Fitting a minibinder to a bacterial Sel1 repeat protein

A tryptophan, with a tyrosine and a phenylalanine nearby, marks a largely helical site on the target, a bacterial Sel1 repeat family protein. The binder has 65 residues and two helices. All structures and outcomes here are computed by a model, not measured.

Target sequence: MNNYTKTLADGLSAYEQRNYKQAAEIWAVLANQGDAEAQFSLGVMFKNGIGVPQNDTEAMGWLRKSADQNHEHAKLIVDVIDRESEDNVPVPPQS

Starting binder: QKKKKKSKKQKALKLLLEKLEKKKKKLEKIGKNTTNEEEIEKIREADVRADIIIDIIKQLLAQLQ

The two are predicted to dock like this:
């Protein structure tokens, strides 16, 4: 029973061995179950097109879910991508 | 404003990259001085985790050019 269930560590082991497709498959299961670390890792794989076809929309979806659970690196990365803070333009410039 | 905003993003990513590269060197050193197999496995996992974070940082830095 216990050997049938994949863990975060199983995904890391697959990733280290360059079995990227398997790593993404393992983390996809865990990410769908709500694991913030798996959501972050899966988001990175979609962002870079590692083990899965590159897809920014999918990547951001997973990274945001991870960030919403206070995953430290996911929050930083989403903030970097979505940065709109402090850039106040009172009057929009003409084209 | 776009140039300044891009510079702030680049600085944040570069600082994290530097921190992660230093962490990897520290993990390598600890791993060489450790004979406990359980600790060695945890160090390898941390090293791979750092690589994953580094990979997305490098991708984002390339996109911000």
């Amino acid at each position: 029973m216990n050997n049938y269930t994949k863990t975060l560590a199983d995904g890391l082991s697959a990733y280290e061995q360059r079995n990227y497709k398997q790593a993404a498959e393992i983390w996809a299961v865990l990410a769908n179950q709500g694991d913030a670390e798996a959501q972050f890792s899966l988001g990175v794989m979609f962002k870079n097109g590692i083990g899965v076809p590159q897809n920014d929309t999918e990547a951001m979806g997973w990274l945001r879910k991870s960030a919403d659970q206070n995953h430290e690196h996911a929050k930083l990365i989403v903030d970097v991508i979505d940065r709109e803070s402090e850039d106040n333009v009172p009057v929009p410039p003409q084209s | 404003q776009k140039k300044k905003k891009k510079s702030k993003k680049q600085k944040a990513l570069k600082l994290l990259l530097e921190k992660l590269e230093k962490k990897k060197k520290k993990l390598e050193k600890i791993g060489k001085n450790t004979t406990n197999e359980e600790e060695i496995e945890k160090i390898r996992e941390a090293d791979v985790r750092a690589d994953i974070i580094i990979d997305i940082i490098k991708q984002l830095l390339a996109q911000l050019q």

On the binder's second helix, I52 rests against that tryptophan, target W27, and against target Y15 and V44. Binder I53, I56 and L60 continue across a surface that includes target F40, I77 and I81. On the first helix, binder K9 and L13 meet target V80. Every replacement is made in the binder, and each variant is built on and compared with the running best, initially the starting design.

What happens with R to Q at position 49 and L to I at position 60?

Result: The variant ranks worse and is set aside. Binder R49 forms a salt bridge with target E37, whereas neutral glutamine only leans on target L12. At position 60, isoleucine touches target I77 and I81 as leucine does, so the lost charge pair is the likelier cause.

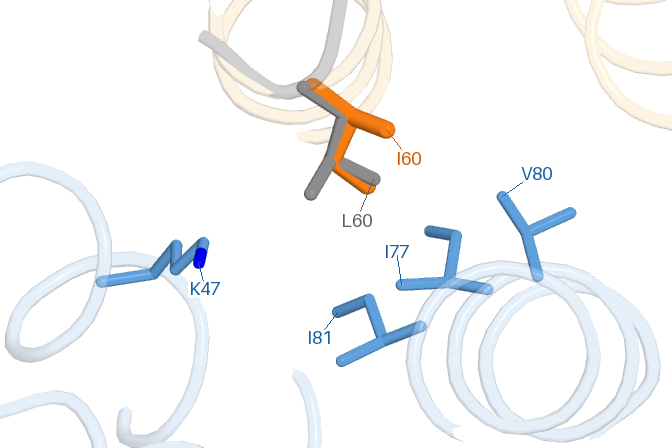
L to I at position 60, with the old side chain gray, the new one orange, and target K47, I77, V80 and I81 blue. The close-ups each come from a single predicted structure, whose polar contacts are dashed; only those that persist from model to model count as bonds in the text.

How does the design fare with K to R at positions 5 and 8, plus Q to H at position 59?

Result: It ranks better and becomes the running best. Where binder K5 only grazes target D87, arginine pairs with both target E86 and D87, its broad charged tip suiting adjacent acids. Binder H59 keeps glutamine's contact with target N48 and also lies against target K47, hydrogen bonding to its backbone. Position 8 has no lasting contact either way. Either new interaction could explain the gain.

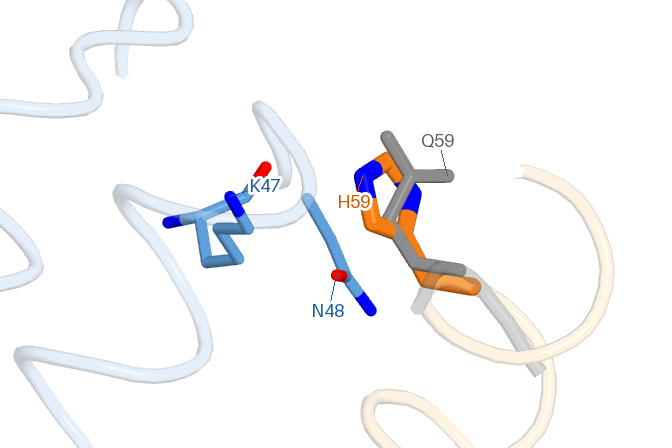
Q to H at position 59, beside target K47 and N48.

What follows from K to Y at position 9 and I to Q at position 52?

Result: This variant ranks far worse and is dropped. The model cannot place it reliably, so its contacts are unknown. In the running best, binder K9 lies along target V80, R83 and E84, and binder I52 covers target Y15, W27 and V44. A polar amide probably suits that hydrophobic patch poorly, though the bulky tyrosine may also contribute.

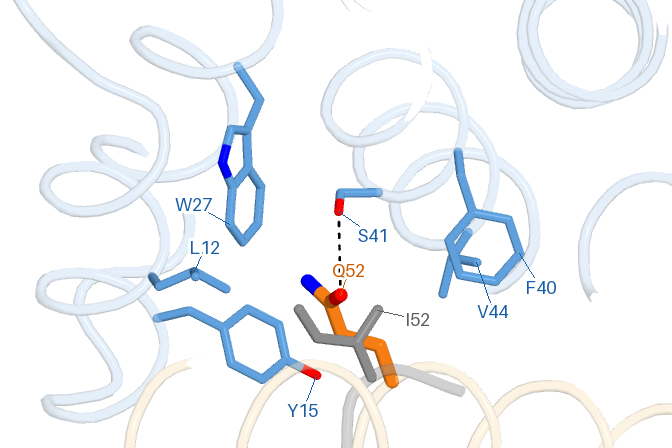
I to Q at position 52, with target Y15, W27, F40 and V44.

What about R to L at position 5 with L to A at position 13?

Result: The pair ranks far worse and is not kept. No dependable bound structure emerges. Leucine cannot reproduce arginine's salt bridges to target E86 and D87, and alanine is probably too short to cover target V80 as binder L13 does. Both could loosen the first helix's hold.

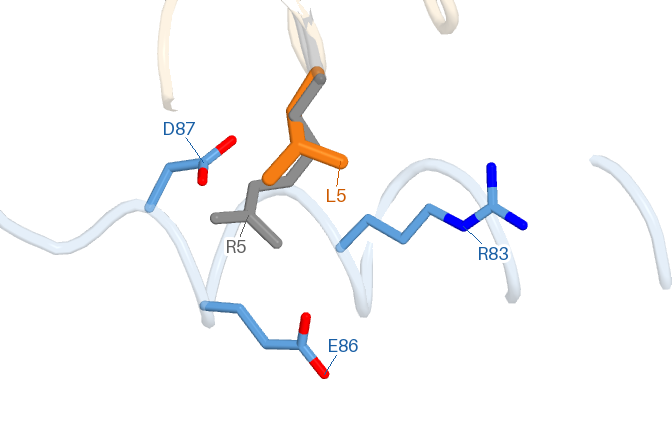
R to L at position 5, with the variant overlaid on the earlier design's pose near target R83, E86 and D87.

How do I to T at position 53 and Q to E at position 63 affect the design?

Result: The variant ranks better, and both replacements carry forward. Threonine, branched like isoleucine, stays against target F40 and H73, and it adds a hydrogen bond to that histidine. Glutamate turns a glancing contact with target K47 into a salt bridge. Each supplies a matched polar partner, and their contributions cannot be separated.

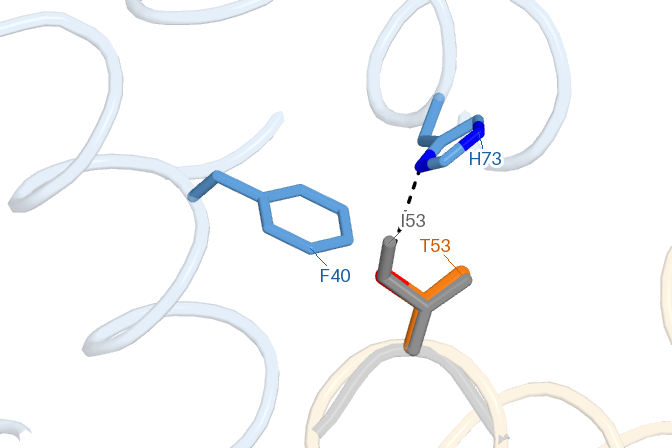
I to T at position 53, next to target F40 and H73.

What comes of L to V at position 13 and I to W at position 52?

Result: The design ranks far worse, and the running best stands. Tryptophan keeps isoleucine's neighbours, adds target F40 and hydrogen bonds to target Y15, while the shorter valine hardly reaches target V80. Other contacts appear, including a salt bridge from binder K23 to target E72, but binder K9, L16 and V48 lose their packing against target V80, H73 and Y15, respectively. The large ring may shift the binder, the valine may loosen it, or both.

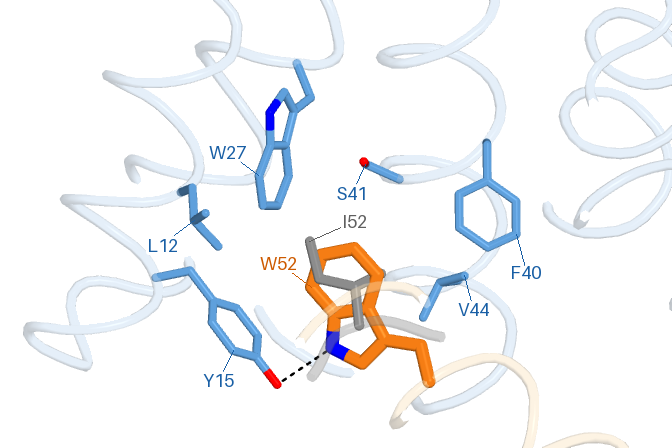
I to W at position 52, among target Y15, W27, F40 and V44.

Where does a variant land with L to P at position 13, E to N at position 45 and E to Q at position 63?

Result: It ranks far worse and is discarded. Its placement is uncertain. Proline probably disrupts the first helix where leucine meets target V80, and glutamine lacks the charge that pairs with target K47. The effect of asparagine, replacing a glutamate that touches target L12, is unclear.

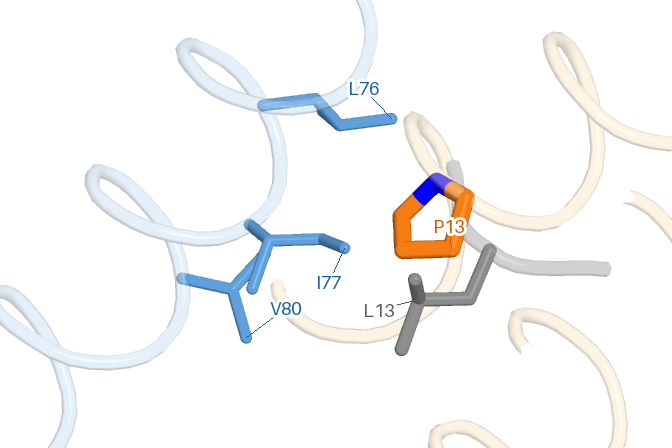
L to P at position 13, with target L76, I77 and V80.

What is the effect of E to D at position 45 and I to V at position 56?

Result: The ranking is about the same, so neither is adopted. Each side chain loses a carbon but keeps its character. Binder D45 still meets target L12, and binder V56 still meets target V44, K47 and I77, which suggests room for modest trimming.

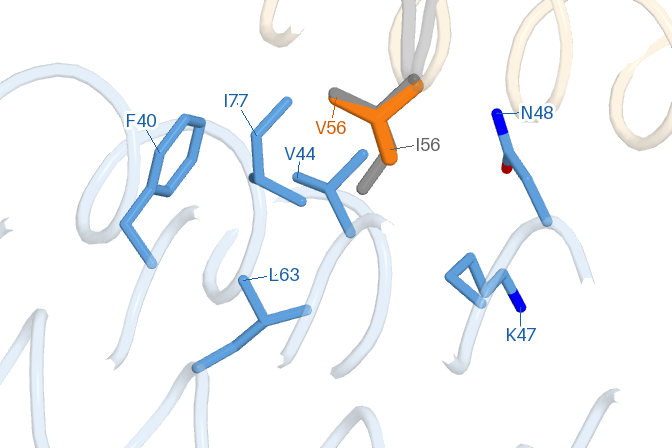
I to V at position 56, near target V44, K47 and I77.

How does the binder respond to L to I at position 20 and I to M at position 52?

Result: It ranks far worse, and both are left behind. Position 20 goes from brushing target H73 to resting on it, while binder L16 loses that contact. Methionine touches the same target residues as binder I52, yet binder D55 loses its backbone hydrogen bond to target N48. A flexible chain may seat the helix less well than branched isoleucine, but the contacts do not fully explain so large a drop.

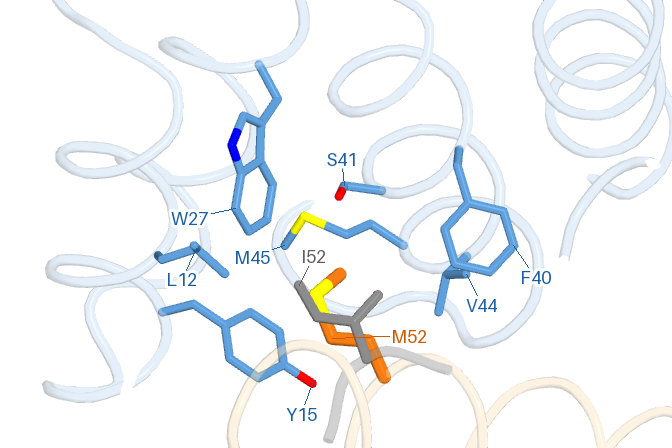
I to M at position 52, with target Y15, W27, S41 and V44.

What if E to D at position 45 comes with I to D at position 52 and E to P at position 63?

Result: This combination ranks far worse and is dropped. The model finds no trustworthy arrangement. Since binder D45 is tolerated in an earlier variant, suspicion falls on the others. Aspartate at position 52 would bury a charge against target W27 and V44, while proline forfeits the salt bridge to target K47 and may fray the helix end.

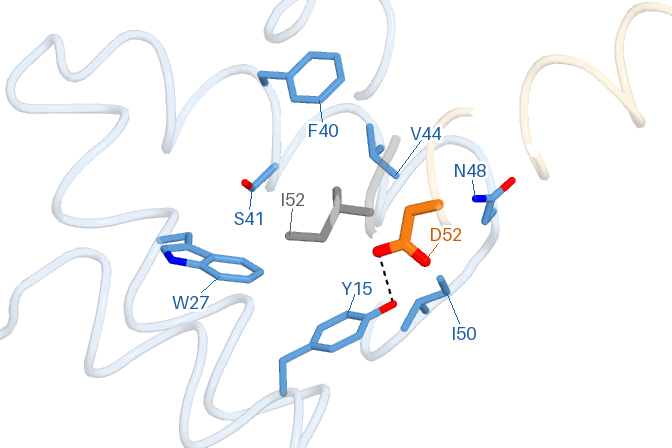
I to D at position 52, with target Y15, W27, F40 and V44.

How do I to N at position 52 and T to L at position 53 fare together?

Result: They rank far worse, leaving the running best in place. No reliable complex is predicted. Asparagine offers a short polar group to the hydrophobic patch around target W27, and leucine cannot make threonine's hydrogen bond to target H73. Either mismatch could be responsible.

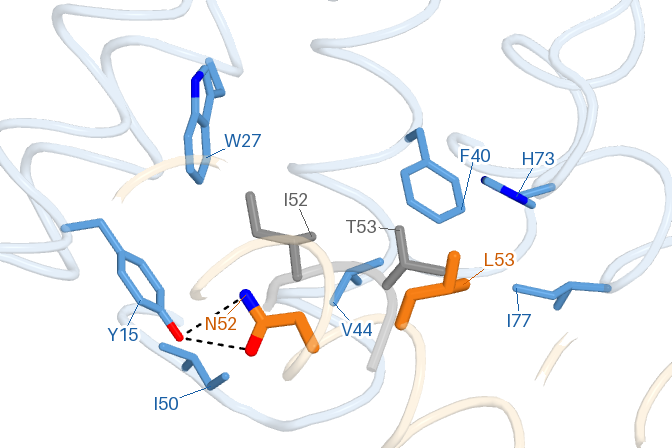
I to N at position 52 and T to L at position 53, with target Y15, W27, F40 and H73.

What happens with K to V at position 9 and R to H at position 44?

Result: The variant ranks worse and is not kept. Binder K9 stretches along target V80 and R83, hydrogen bonds to the former's backbone and pairs with target E84, whereas valine only skims target V80. Histidine gives up arginine's contact with target E16, and binder L16 leaves target H73. Reach and positive charge both appear useful here.

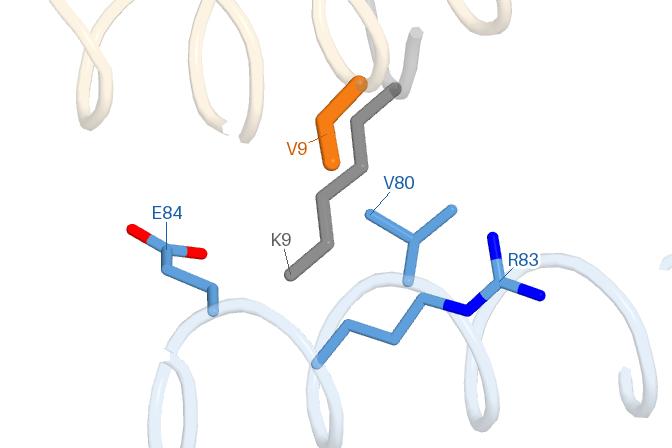
K to V at position 9, beside target V80, R83 and E84.

What follows from Q to S at position 1 and V to T at position 48?

Result: This design ranks better and takes over as the running best. Position 1, in a loop, has no persistent target contact before or after. Threonine has nearly valine's shape and lies against the same target L12, Y15 and E16. Its hydroxyl may suit this partly polar spot, but the contacts leave the gain unexplained.

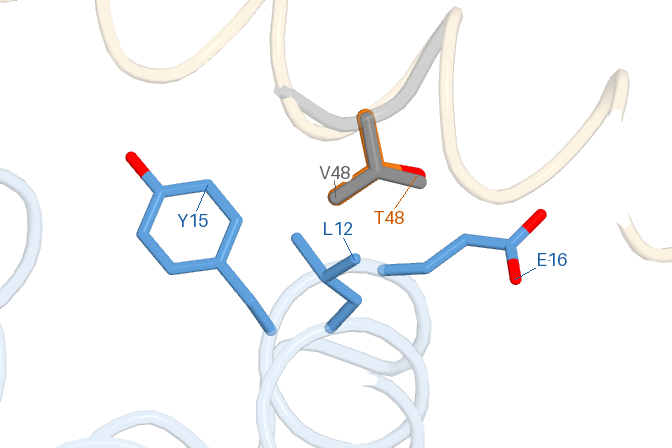
V to T at position 48, near target L12, Y15 and E16.

Where do K to R at position 6, R to K at position 44 and I to W at position 56 leave the design?

Result: It ranks far worse, and none carries forward. Position 6 stays unengaged, and lysine loses arginine's salt bridge to target E16. Tryptophan reaches beyond isoleucine's partners to target F40, G43, A59 and L63, hydrogen bonding to the phenylalanine's backbone. Binder K9 and I52 gain packing, but binder L16 and L60 part from target H73 and I77, respectively, and binder D55 loses its bond to target N48. The ring plausibly wedges the surfaces out of alignment.

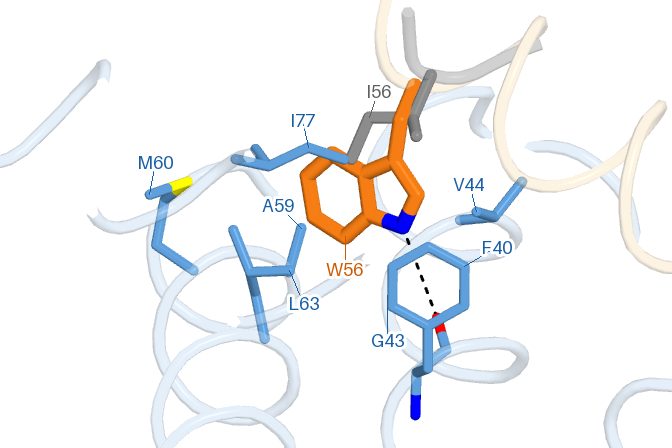
I to W at position 56, among target F40, G43, V44, A59, L63 and I77.

What about R to A at position 5, E to Q at position 45 and I to M at position 56?

Result: The variant ranks worse and is set aside. Alanine loses the salt bridges to target E86 and D87. Glutamine still touches target L12, and methionine adds target L63 to isoleucine's contacts. The missing arginine is the simplest explanation, although methionine's extra length could also matter.

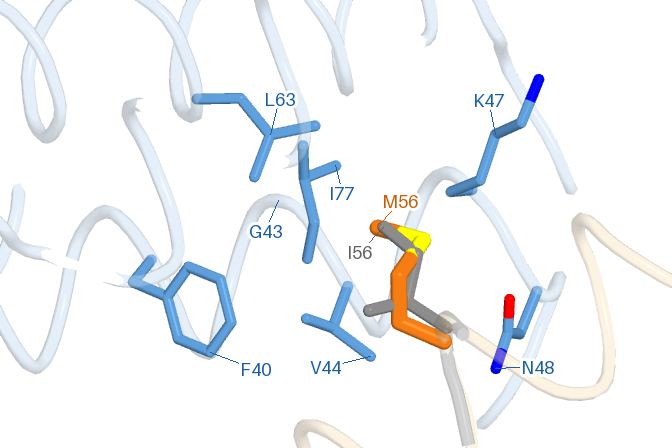
I to M at position 56, with target V44, K47, L63 and I77.

How does the binder respond to L to F at position 16 and I to L at position 56?

Result: It ranks roughly level with the running best, which stays. Phenylalanine extends the contact at position 16 from target H73 to target L76 and I77. Binder L56 adds target F40, and binder H59 regains a hydrogen bond to the backbone of target K47. These extra contacts bring no clear gain in predicted binding.

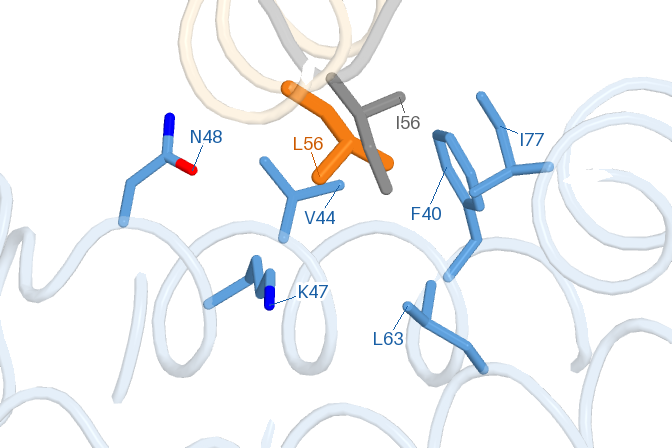
I to L at position 56, near target F40, V44, K47 and I77.

What comes of E to K at position 28 and E to V at position 38?

Result: The ranking is essentially unchanged, and neither is kept. These positions, on the first and second helices respectively, make no lasting target contact before or after, which probably explains the indifference.

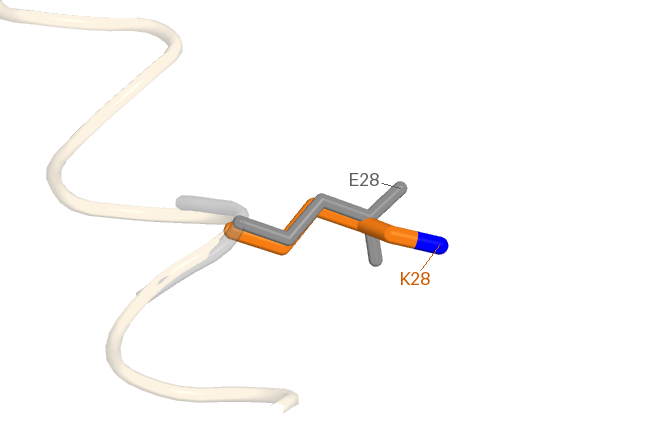
E to K at position 28, with no target residue near enough to draw.

The overall best design ranks far better than the start and has a confidently predicted interface. It carries Q to S at position 1, K to R at positions 5 and 8, V to T at position 48, I to T at position 53, Q to H at position 59 and Q to E at position 63.

Final binder: SKKKRKSRKQKALKLLLEKLEKKKKKLEKIGKNTTNEEEIEKIREADTRADITIDIIKHLLAELQ

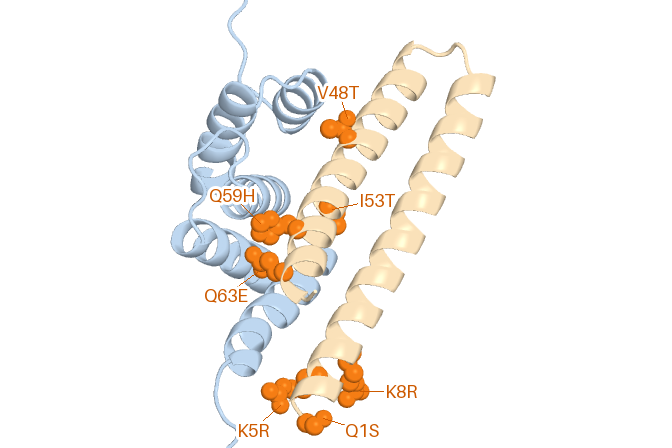
The whole final complex, with the target pale blue, the binder pale orange and side chains that differ from the start as orange spheres.

The predictions favor a hydrophobic centre of moderately sized side chains, though replacements always come in groups, so each preference is an inference. Isoleucine is favored at binder position 52, against target Y15, W27 and V44, and every variant replacing it ranks far worse. Position 56 accepts isoleucine, valine or leucine, while binder L13 covers target V80 and binder L60 covers target I77 and I81.

Around that centre, the predictions favor complementary charges: binder R5 and K9 toward the target's acidic stretch from E84 to D87, and binder R44, R49 and E63 toward target E16, E37 and K47, respectively. Threonine suits binder positions 48 and 53, histidine suits 59, and binder D55 hydrogen bonds to target Y15 and N48. They disfavor polar residues or methionine at 52, tryptophan at 52 or 56, smaller residues at 13, proline in the contacting helices, and replacements that give up salt bridges.